Replacing residues at a nanobody interface

The surface this nanobody covers is a patch of helices and loops where acidic and basic side chains lie beside hydrophobic ones. It belongs to an archaeal winged helix-turn-helix transcriptional regulator.

Target: MKNELLILKALADETRLKIVELLIEGEKCVCEIFPYIKRTQSTISLQLEVLKKAGILDSKKQGRKVYYFISNNKIYSILELLGIKTDKKNKNNGNNKDYKNKTYKK

Starting nanobody: QVQLAESGGGLVQAGGSLRLSCAASGRSLSEISSGWFRQAPGKERDFVAGILKRYGETYYADSVKGRFTITRDNYKNTLYLQMDSLKPEDTAVYYCKGDVRPEGSYAAYAVWGQGTLVTVSS

The two are predicted to dock like this:
Amino acid sequence: MKNELLILKALADETRLKIVELLIEGEKCVCEIFPYIKRTQSTISLQLEVLKKAGILDSKKQGRKVYYFISNNKIYSILELLGIKTDKKNKNNGNNKDYKNKTYKK
Amino acid sequence: QVQLAESGGGLVQAGGSLRLSCAASGRSLSEISSGWFRQAPGKERDFVAGILKRYGETYYADSVKGRFTITRDNYKNTLYLQMDSLKPEDTAVYYCKGDVRPEGSYAAYAVWGQGTLVTVSS
Repeated sequence: MKNELLILKALADETRLKIVELLIEGEKCVCEIFPYIKRTQSTISLQLEVLKKAGILDSKKQGRKVYYFISNNKIYSILELLGIKTDKKNKNNGNNKDYKNKTYKK
Repeated sequence: QVQLAESGGGLVQAGGSLRLSCAASGRSLSEISSGWFRQAPGKERDFVAGILKRYGETYYADSVKGRFTITRDNYKNTLYLQMDSLKPEDTAVYYCKGDVRPEGSYAAYAVWGQGTLVTVSS
């Protein structure tokens, strides 16, 4: 329950949800995130930290740039259930159609 | 295999205009997010403009907003960057980027073109 609540609270914000939606499209450097989100750099940095603490996204360095990515596949499923398309095709893990990796919107 | 090829770079006077093209093969641009980056001499590659797969939404670095326009032609499978009111500080190698998702993966990774040089003289 605590982990699930932490995720829900982190997603219950217009700015944080918009950041997560952007990262559905692929890993993005901070340089791509800032122009998409119309907030100050300090505000966006705080929101990214909230999302990392909730286990929704993580970051990695590649050269001098920091890239952010969704680190928890459960997040894709949650977004699909909310009607936000993730473009994830159903994985063929033993030919299953289970709820873990598939949305019904596609 | 996705490939991206930029063209349209060249020498232009400050205040002038130029249009860059990025021809894509191996995947439709309508199925990926894509964008333009640039790298000035001695600087890191930095973001210029992007277009998302979702609804074709566009976004721009502050330094080019109002002067540059990104568009996508799905028939020609080509990404464009219209650059107006060019300044000497726009001088850079311009790179096309596509975010390509492997089959069965949630994650996508970047594919880059070879770059096209734009030089803006004062």

All structures and binding outcomes here are computed predictions, with nothing measured. Numbering runs sequentially along each chain, without an antibody scheme, and residues are the nanobody's unless assigned to the target. Each mutant is compared with the parent sequence, the best design so far.

Problem. Leu52 in CDR2 rests against target Leu22, Glu25 and Tyr36. In CDR3, Ser105 grazes target Lys88, and Tyr106 touches target Asn73, Tyr76 and Lys88. Assume L52I/S105G/Y106S is introduced. Is binding predicted to drop?

Solution. Yes, it is predicted to drop. Ile52 keeps the same partners, but Gly105 and Ser106 make no lasting contact, and the nanobody shifts. Serine may be too small to reach the surface that tyrosine covers.

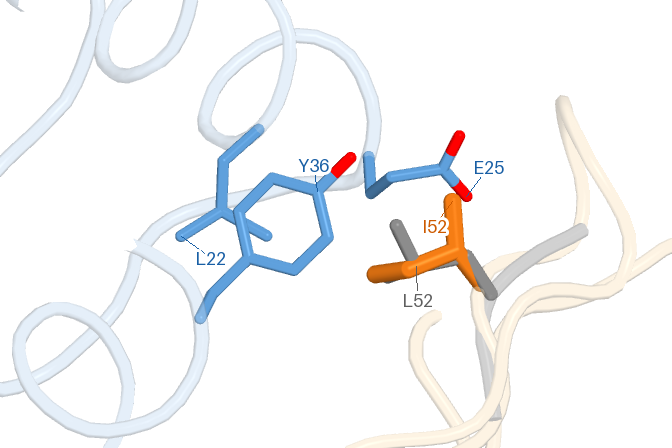
L52I beside target Leu22, Glu25 and Tyr36, with the old side chain gray, the new one orange and target residues blue. Here and below, any dashes link polar atoms that lie close in one sampled model; some don't hold up in repeat predictions, and the text doesn't count them.

Problem. In CDR2, Lys53 forms a salt bridge with target Asp87, and Glu57 hydrogen-bonds to target Tyr36. Lys97 in CDR3 pairs with target Glu32. K53L/E57L/K97Q: keep or toss?

Solution. Toss; predicted binding worsens sharply, and no reliable bound arrangement emerges. Removing two salt bridges and a hydrogen bond together probably costs too much.

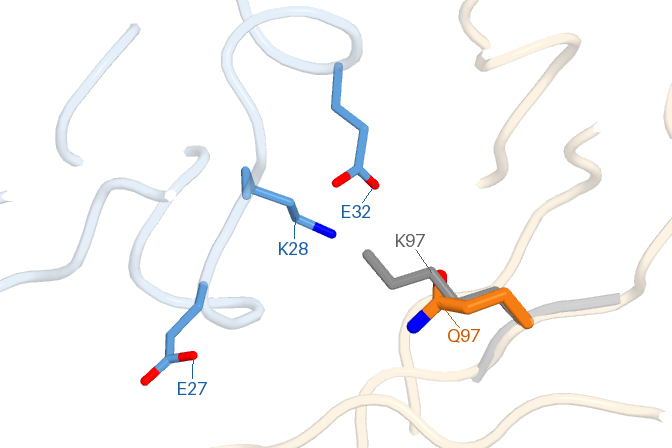
K97Q overlaid on the parent's pose, near target Glu27, Lys28 and Glu32.

Problem. Tyr59 in CDR2 lies against target Pro35 and Tyr36, and Tyr106 against target Asn73, Tyr76 and Lys88. Does the Y59W/Y106L mutant lose predicted affinity?

Solution. No, it gains predicted affinity and becomes the parent sequence. Trp59 additionally reaches target Leu22 and hydrogen-bonds to the backbone of target Glu32, while Leu106 adds target Ser71 and Asn72. The larger indole plausibly covers the hydrophobic patch better, though either replacement could supply the gain.

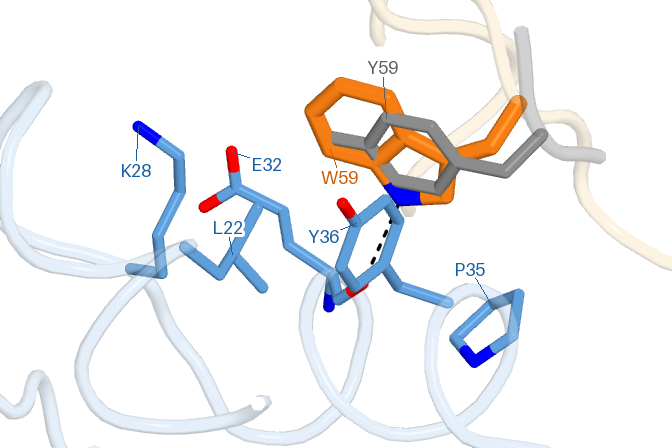
Y59W among target Leu22, Glu32, Pro35 and Tyr36.

Problem. Ser33 in CDR1 hydrogen-bonds to target Glu25 and Lys28, and Glu57 to target Tyr36. Leu106 touches target Ser71, Asn72, Asn73 and Tyr76. With S33Y/E57K/L106V, is binding predicted to fall?

Solution. Yes, a fall is predicted. Tyr33 bonds to target Glu32 and Val106 adds target Ile70, but Lys57 lacks the hydrogen bond to target Tyr36. The nanobody moves, and Arg54 loses a salt bridge to target Glu25. These losses may outweigh the new contacts.

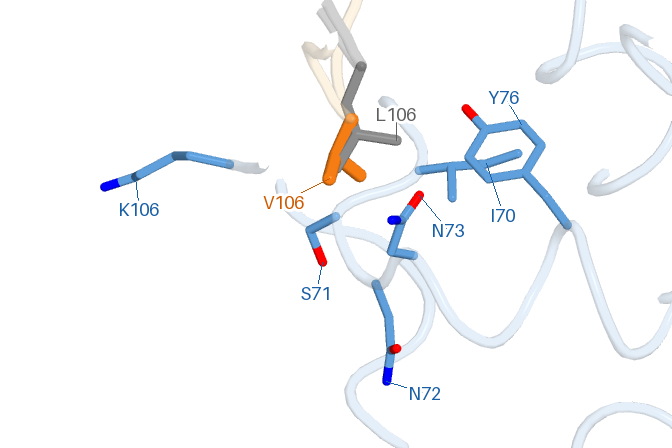
L106V beside target Ile70, Ser71, Asn72, Asn73 and Tyr76.

Problem. Asp99 in CDR3 pairs with target Lys28, Trp59 covers target Leu22, Pro35 and Tyr36, and Leu106 lies around target Asn72. W59Y/D99H/L106Y: keep or toss?

Solution. Toss; modelled binding worsens. The tyrosines give up target Leu22, Glu32, Ser71 and Asn72, and His99 trades the salt bridge for a bond to the backbone of target Glu27. Undoing the earlier gain probably contributes.

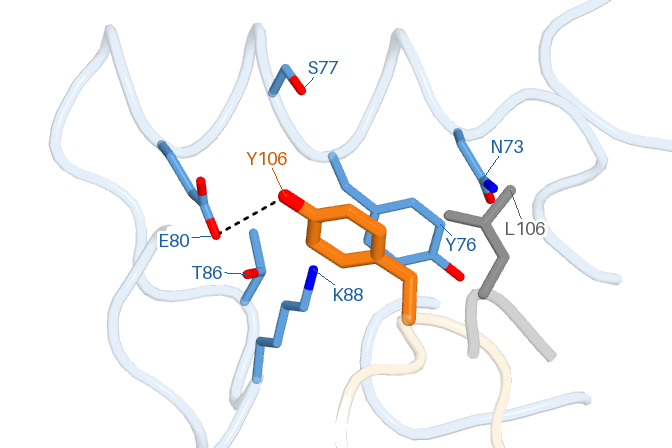
L106Y near target Asn73 and Tyr76, with the parent overlaid on the mutant's pose.

Problem. Glu57 bonds to target Tyr36, while Asp99 pairs with target Lys28 but sits near the like charge of target Glu32. Does E57K/D99N cost predicted affinity?

Solution. Yes, predicted affinity is lost. Lys57 touches target Tyr36 without bonding, and Asn99 hydrogen-bonds to target Lys28 and the backbone of target Glu27. Easing the repulsion apparently fails to repay the lost interactions here.

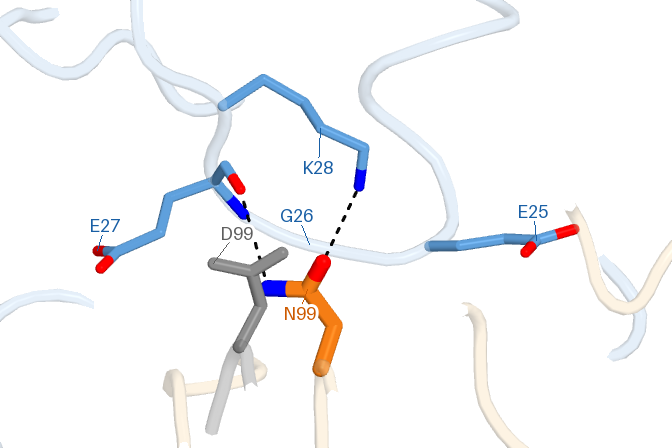
D99N beside target Glu25, Gly26, Glu27 and Lys28.

Problem. Ser33 bonds to target Glu25 and Lys28. Lys53 and CDR3's Arg101 both pair with target Asp87, and Arg101 also bonds to target Ile24 and Tyr76. Assume S33Y/K53R/R101E is introduced. Is binding predicted to drop?

Solution. Yes, the predicted drop is large, and the nanobody cannot be placed with confidence. A likely contributor is Glu101, which would face target Asp87 with a repelling charge.

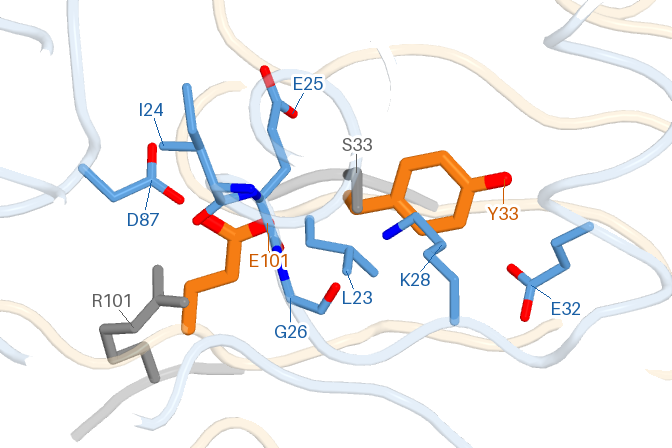
R101E and S33Y overlaid on the parent's pose, near target Ile24, Glu25, Lys28 and Asp87.

Problem. Ser33 bonds to target Glu25 and Lys28, and Leu52 nestles among target Leu22, Glu25 and Tyr36. S33N/L52E: keep or toss?

Solution. Toss; computed binding is far worse, with no dependable complex. Glu52 would put a negative charge in a largely hydrophobic spot beside another glutamate, a plausible penalty, although Asn33 may also matter.

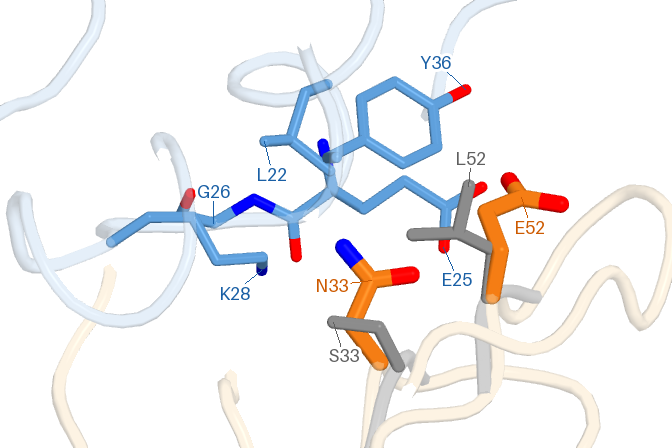
S33N and L52E overlaid on the parent's pose, near target Leu22, Glu25, Lys28 and Tyr36.

Problem. Ser33 and the backbone of Lys53 both bond to target Glu25, and the lysine's tip pairs with target Asp87. Does the S33N/K53H mutant lose predicted affinity?

Solution. Yes, much predicted affinity is lost, and its placement is uncertain. Histidine, shorter and mostly neutral, probably cannot sustain the salt bridge. Asn33, shared with the previous mutant, is also suspect.

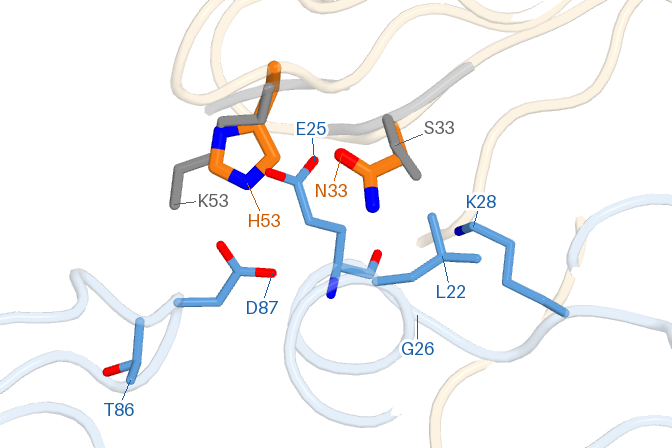
K53H and S33N overlaid on the parent's pose, near target Glu25, Lys28 and Asp87.

Problem. Lys53 pairs with target Asp87, and Leu106 spans target Ser71, Asn72, Asn73 and Tyr76. Given K53R/L106I, is binding predicted to weaken?

Solution. Yes, it is predicted to weaken. Arg53 forms its salt bridge with target Glu25 instead. Ile106 gains a backbone bond to target Tyr76 but leaves target Ser71 and Asn72. Shape seems to matter even when charge and hydrophobicity are conserved.

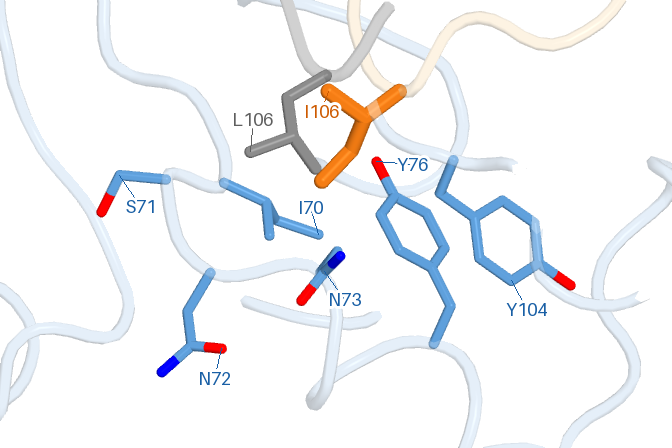
L106I beside target Ser71, Asn72, Asn73 and Tyr76.

Problem. Ser33 bonds to target Glu25 and Lys28, while Arg54 in CDR2 holds target Glu25 by a backbone bond and a salt bridge. S33K/R54I: keep or toss?

Solution. Toss; predicted binding worsens greatly, leaving no trustworthy pose. Lys33 might repel target Lys28, and isoleucine has no charge to offer target Glu25.

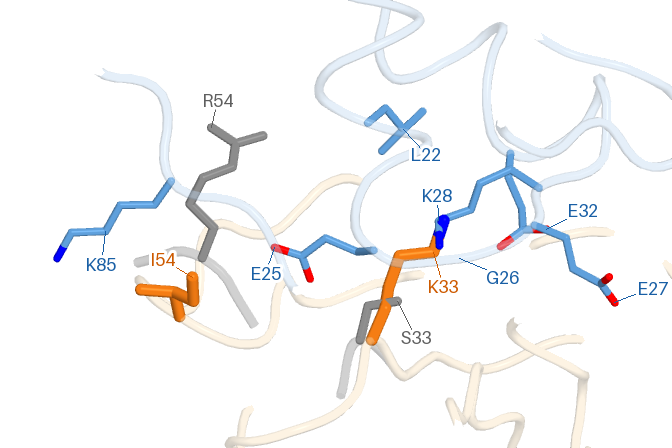
R54I and S33K overlaid on the parent's pose, near target Glu25, Lys28 and Lys85.

Problem. Ser33 and Asp99 both engage target Lys28, and Glu57 bonds to target Tyr36. Does the S33Y/E57K/D99N mutant lose predicted affinity?

Solution. No, it gains predicted affinity and is the new parent sequence. Tyr33 lies against target Glu25, Lys28 and Glu32, hydrogen-bonding to the last. Asn99 bonds to the target backbone at Glu25 and Glu27, Ala108 gains a backbone bond to target Glu27, and Lys57 only brushes target Tyr36. Since E57K/D99N alone fares worse, S33Y makes the difference in this background. Yet S33Y/E57K/L106V also fares worse, so the tyrosine may need a neutral residue at 99.

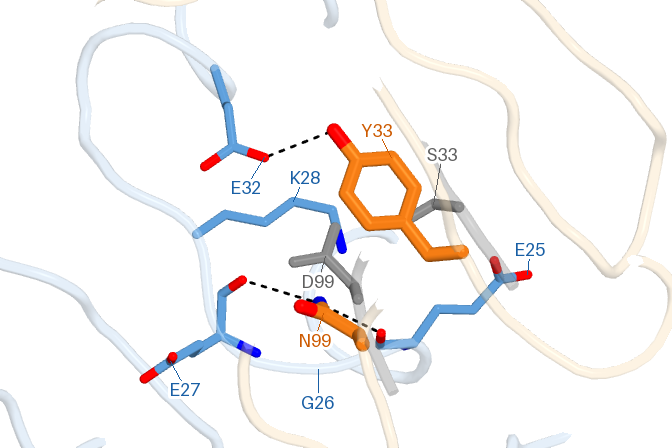
D99N and S33Y beside target Glu25, Glu27, Lys28 and Glu32.

Problem. Tyr33 covers target Glu25, Lys28 and Glu32. Lys53 and Arg54 bond through their backbones to target Glu25, and Lys53 pairs with target Asp87. Assume Y33K/K53R/R54Y is introduced. Is binding predicted to drop?

Solution. Yes, a steep drop is predicted, without a credible bound structure. As in S33K/R54I, a lysine near target Lys28 accompanies the loss of Arg54, and either could be responsible.

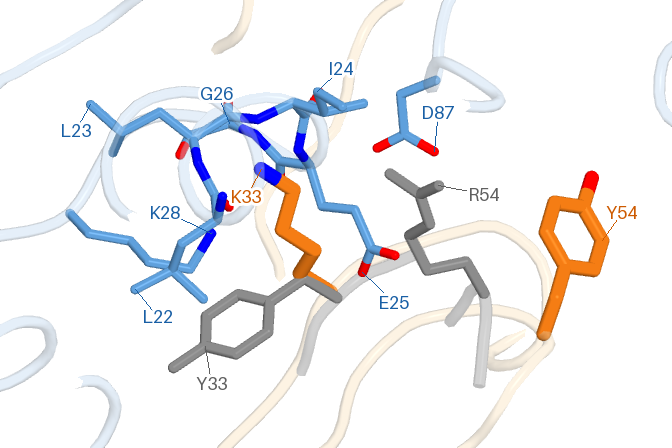
Y33K and R54Y overlaid on the parent's pose, near target Ile24, Glu25 and Lys28.

Problem. Glu31 in CDR1 has no lasting target contact, and the backbone of Ala110 in CDR3 bonds to target Glu27. E31Y/A110K: keep or toss?

Solution. Toss; modelled binding is much worse, and no pose is reliable enough to explain why. A long side chain at 110 might disturb the close backbone approach to target Glu27.

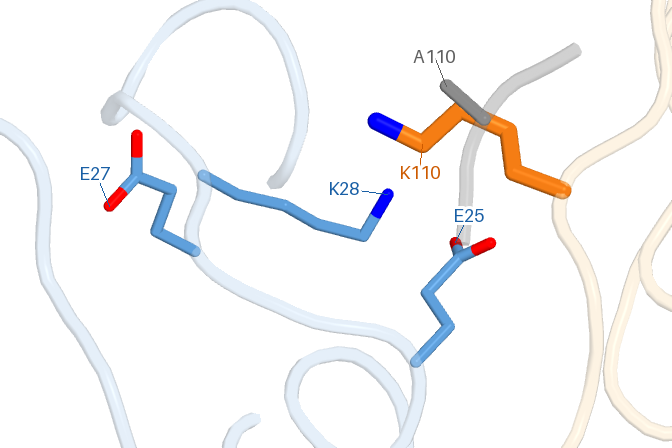
A110K overlaid on the parent's pose, near target Glu25, Glu27 and Lys28.

Problem. Glu31 lacks a steady partner, Tyr109 in CDR3 touches target Glu27 and Phe69, and Ala110 bonds to target Glu27. Does E31R/Y109F/A110H cost predicted affinity?

Solution. Yes, predicted affinity falls. Arg31 pairs with target Asp98 but approaches target Lys89, His110 bonds to target Glu27 and touches target Tyr67, and Phe109 disengages. The nanobody shifts, and Lys97 and Asn99 each lose a bond to the target backbone, suggesting that CDR3 sits less well.

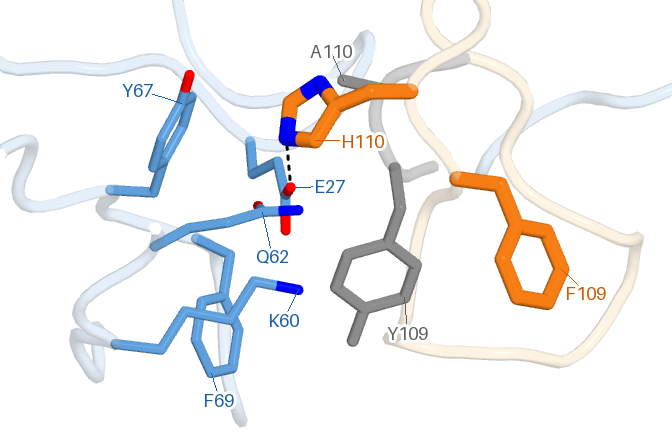
A110H and Y109F beside target Glu27, Tyr67 and Phe69.

Problem. Glu31 still has no steady partner, and Leu106 now touches target Asn72, Asn73, Tyr76 and Lys88. With E31V/L106V, is binding predicted to drop?

Solution. No, it is predicted to rise, and both replacements are kept. Val106 touches target Ser71, Asn72 and Asn73 and bonds through its backbone to target Tyr76, while Val31 makes no lasting contact. Arg54 and Lys97 gain packing as Tyr33 loses contacts. Compact valine may seat CDR3 better, but L106V also occurs in a weaker mutant, so the background or E31V could matter.

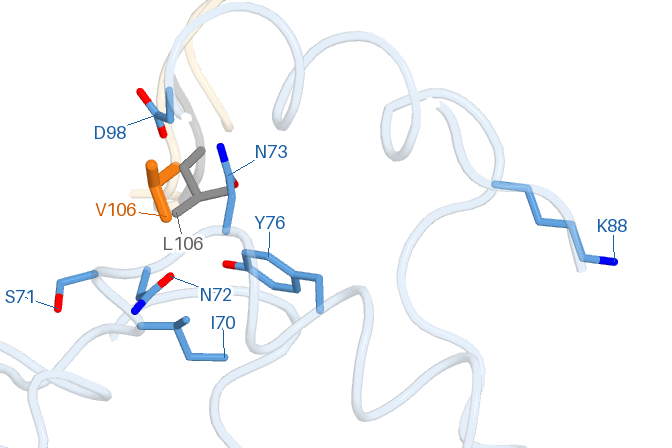
L106V beside target Ser71, Asn72, Asn73, Tyr76 and Lys88.

The best design carries E31V/S33Y/E57K/Y59W/D99N/Y106V and is predicted to bind far better than the start, with a confidently modelled interface.

Final nanobody: QVQLAESGGGLVQAGGSLRLSCAASGRSLSVIYSGWFRQAPGKERDFVAGILKRYGKTWYADSVKGRFTITRDNYKNTLYLQMDSLKPEDTAVYYCKGNVRPEGSVAAYAVWGQGTLVTVSS

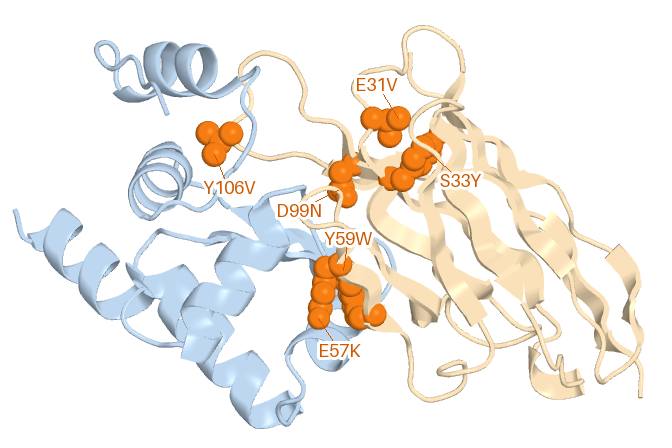
The final complex, with the target pale blue, the nanobody pale orange and side chains that differ from the start as orange spheres.

The predictions favor hydrophobic side chains, Leu52 and Trp59, over the patch formed by target Leu22, Pro35 and Tyr36. Framework Phe37 and Phe47 extend that cover and Glu44 pairs with target Arg64 and Lys65, though these three are untested. The target loop from Glu25 to Glu27 takes hydrogen bonds from Asn99 and the backbones of Lys53, Arg54, Ala108 and Ala110. Positive Lys97 and Arg101 meet target Glu32 and Asp87, and leucine or valine at 106 suits the surface around target Asn72. Tyr33 is favored alongside Lys57 and Asn99, although its contacts do not persist in the final model.

The predictions disfavor mutants with acid at 52 or 101, lysine or asparagine at 33, bulk at 110, or replacements of Lys53 or Arg54. Each of those changes comes with others, so these warnings apply most firmly to the combinations tried.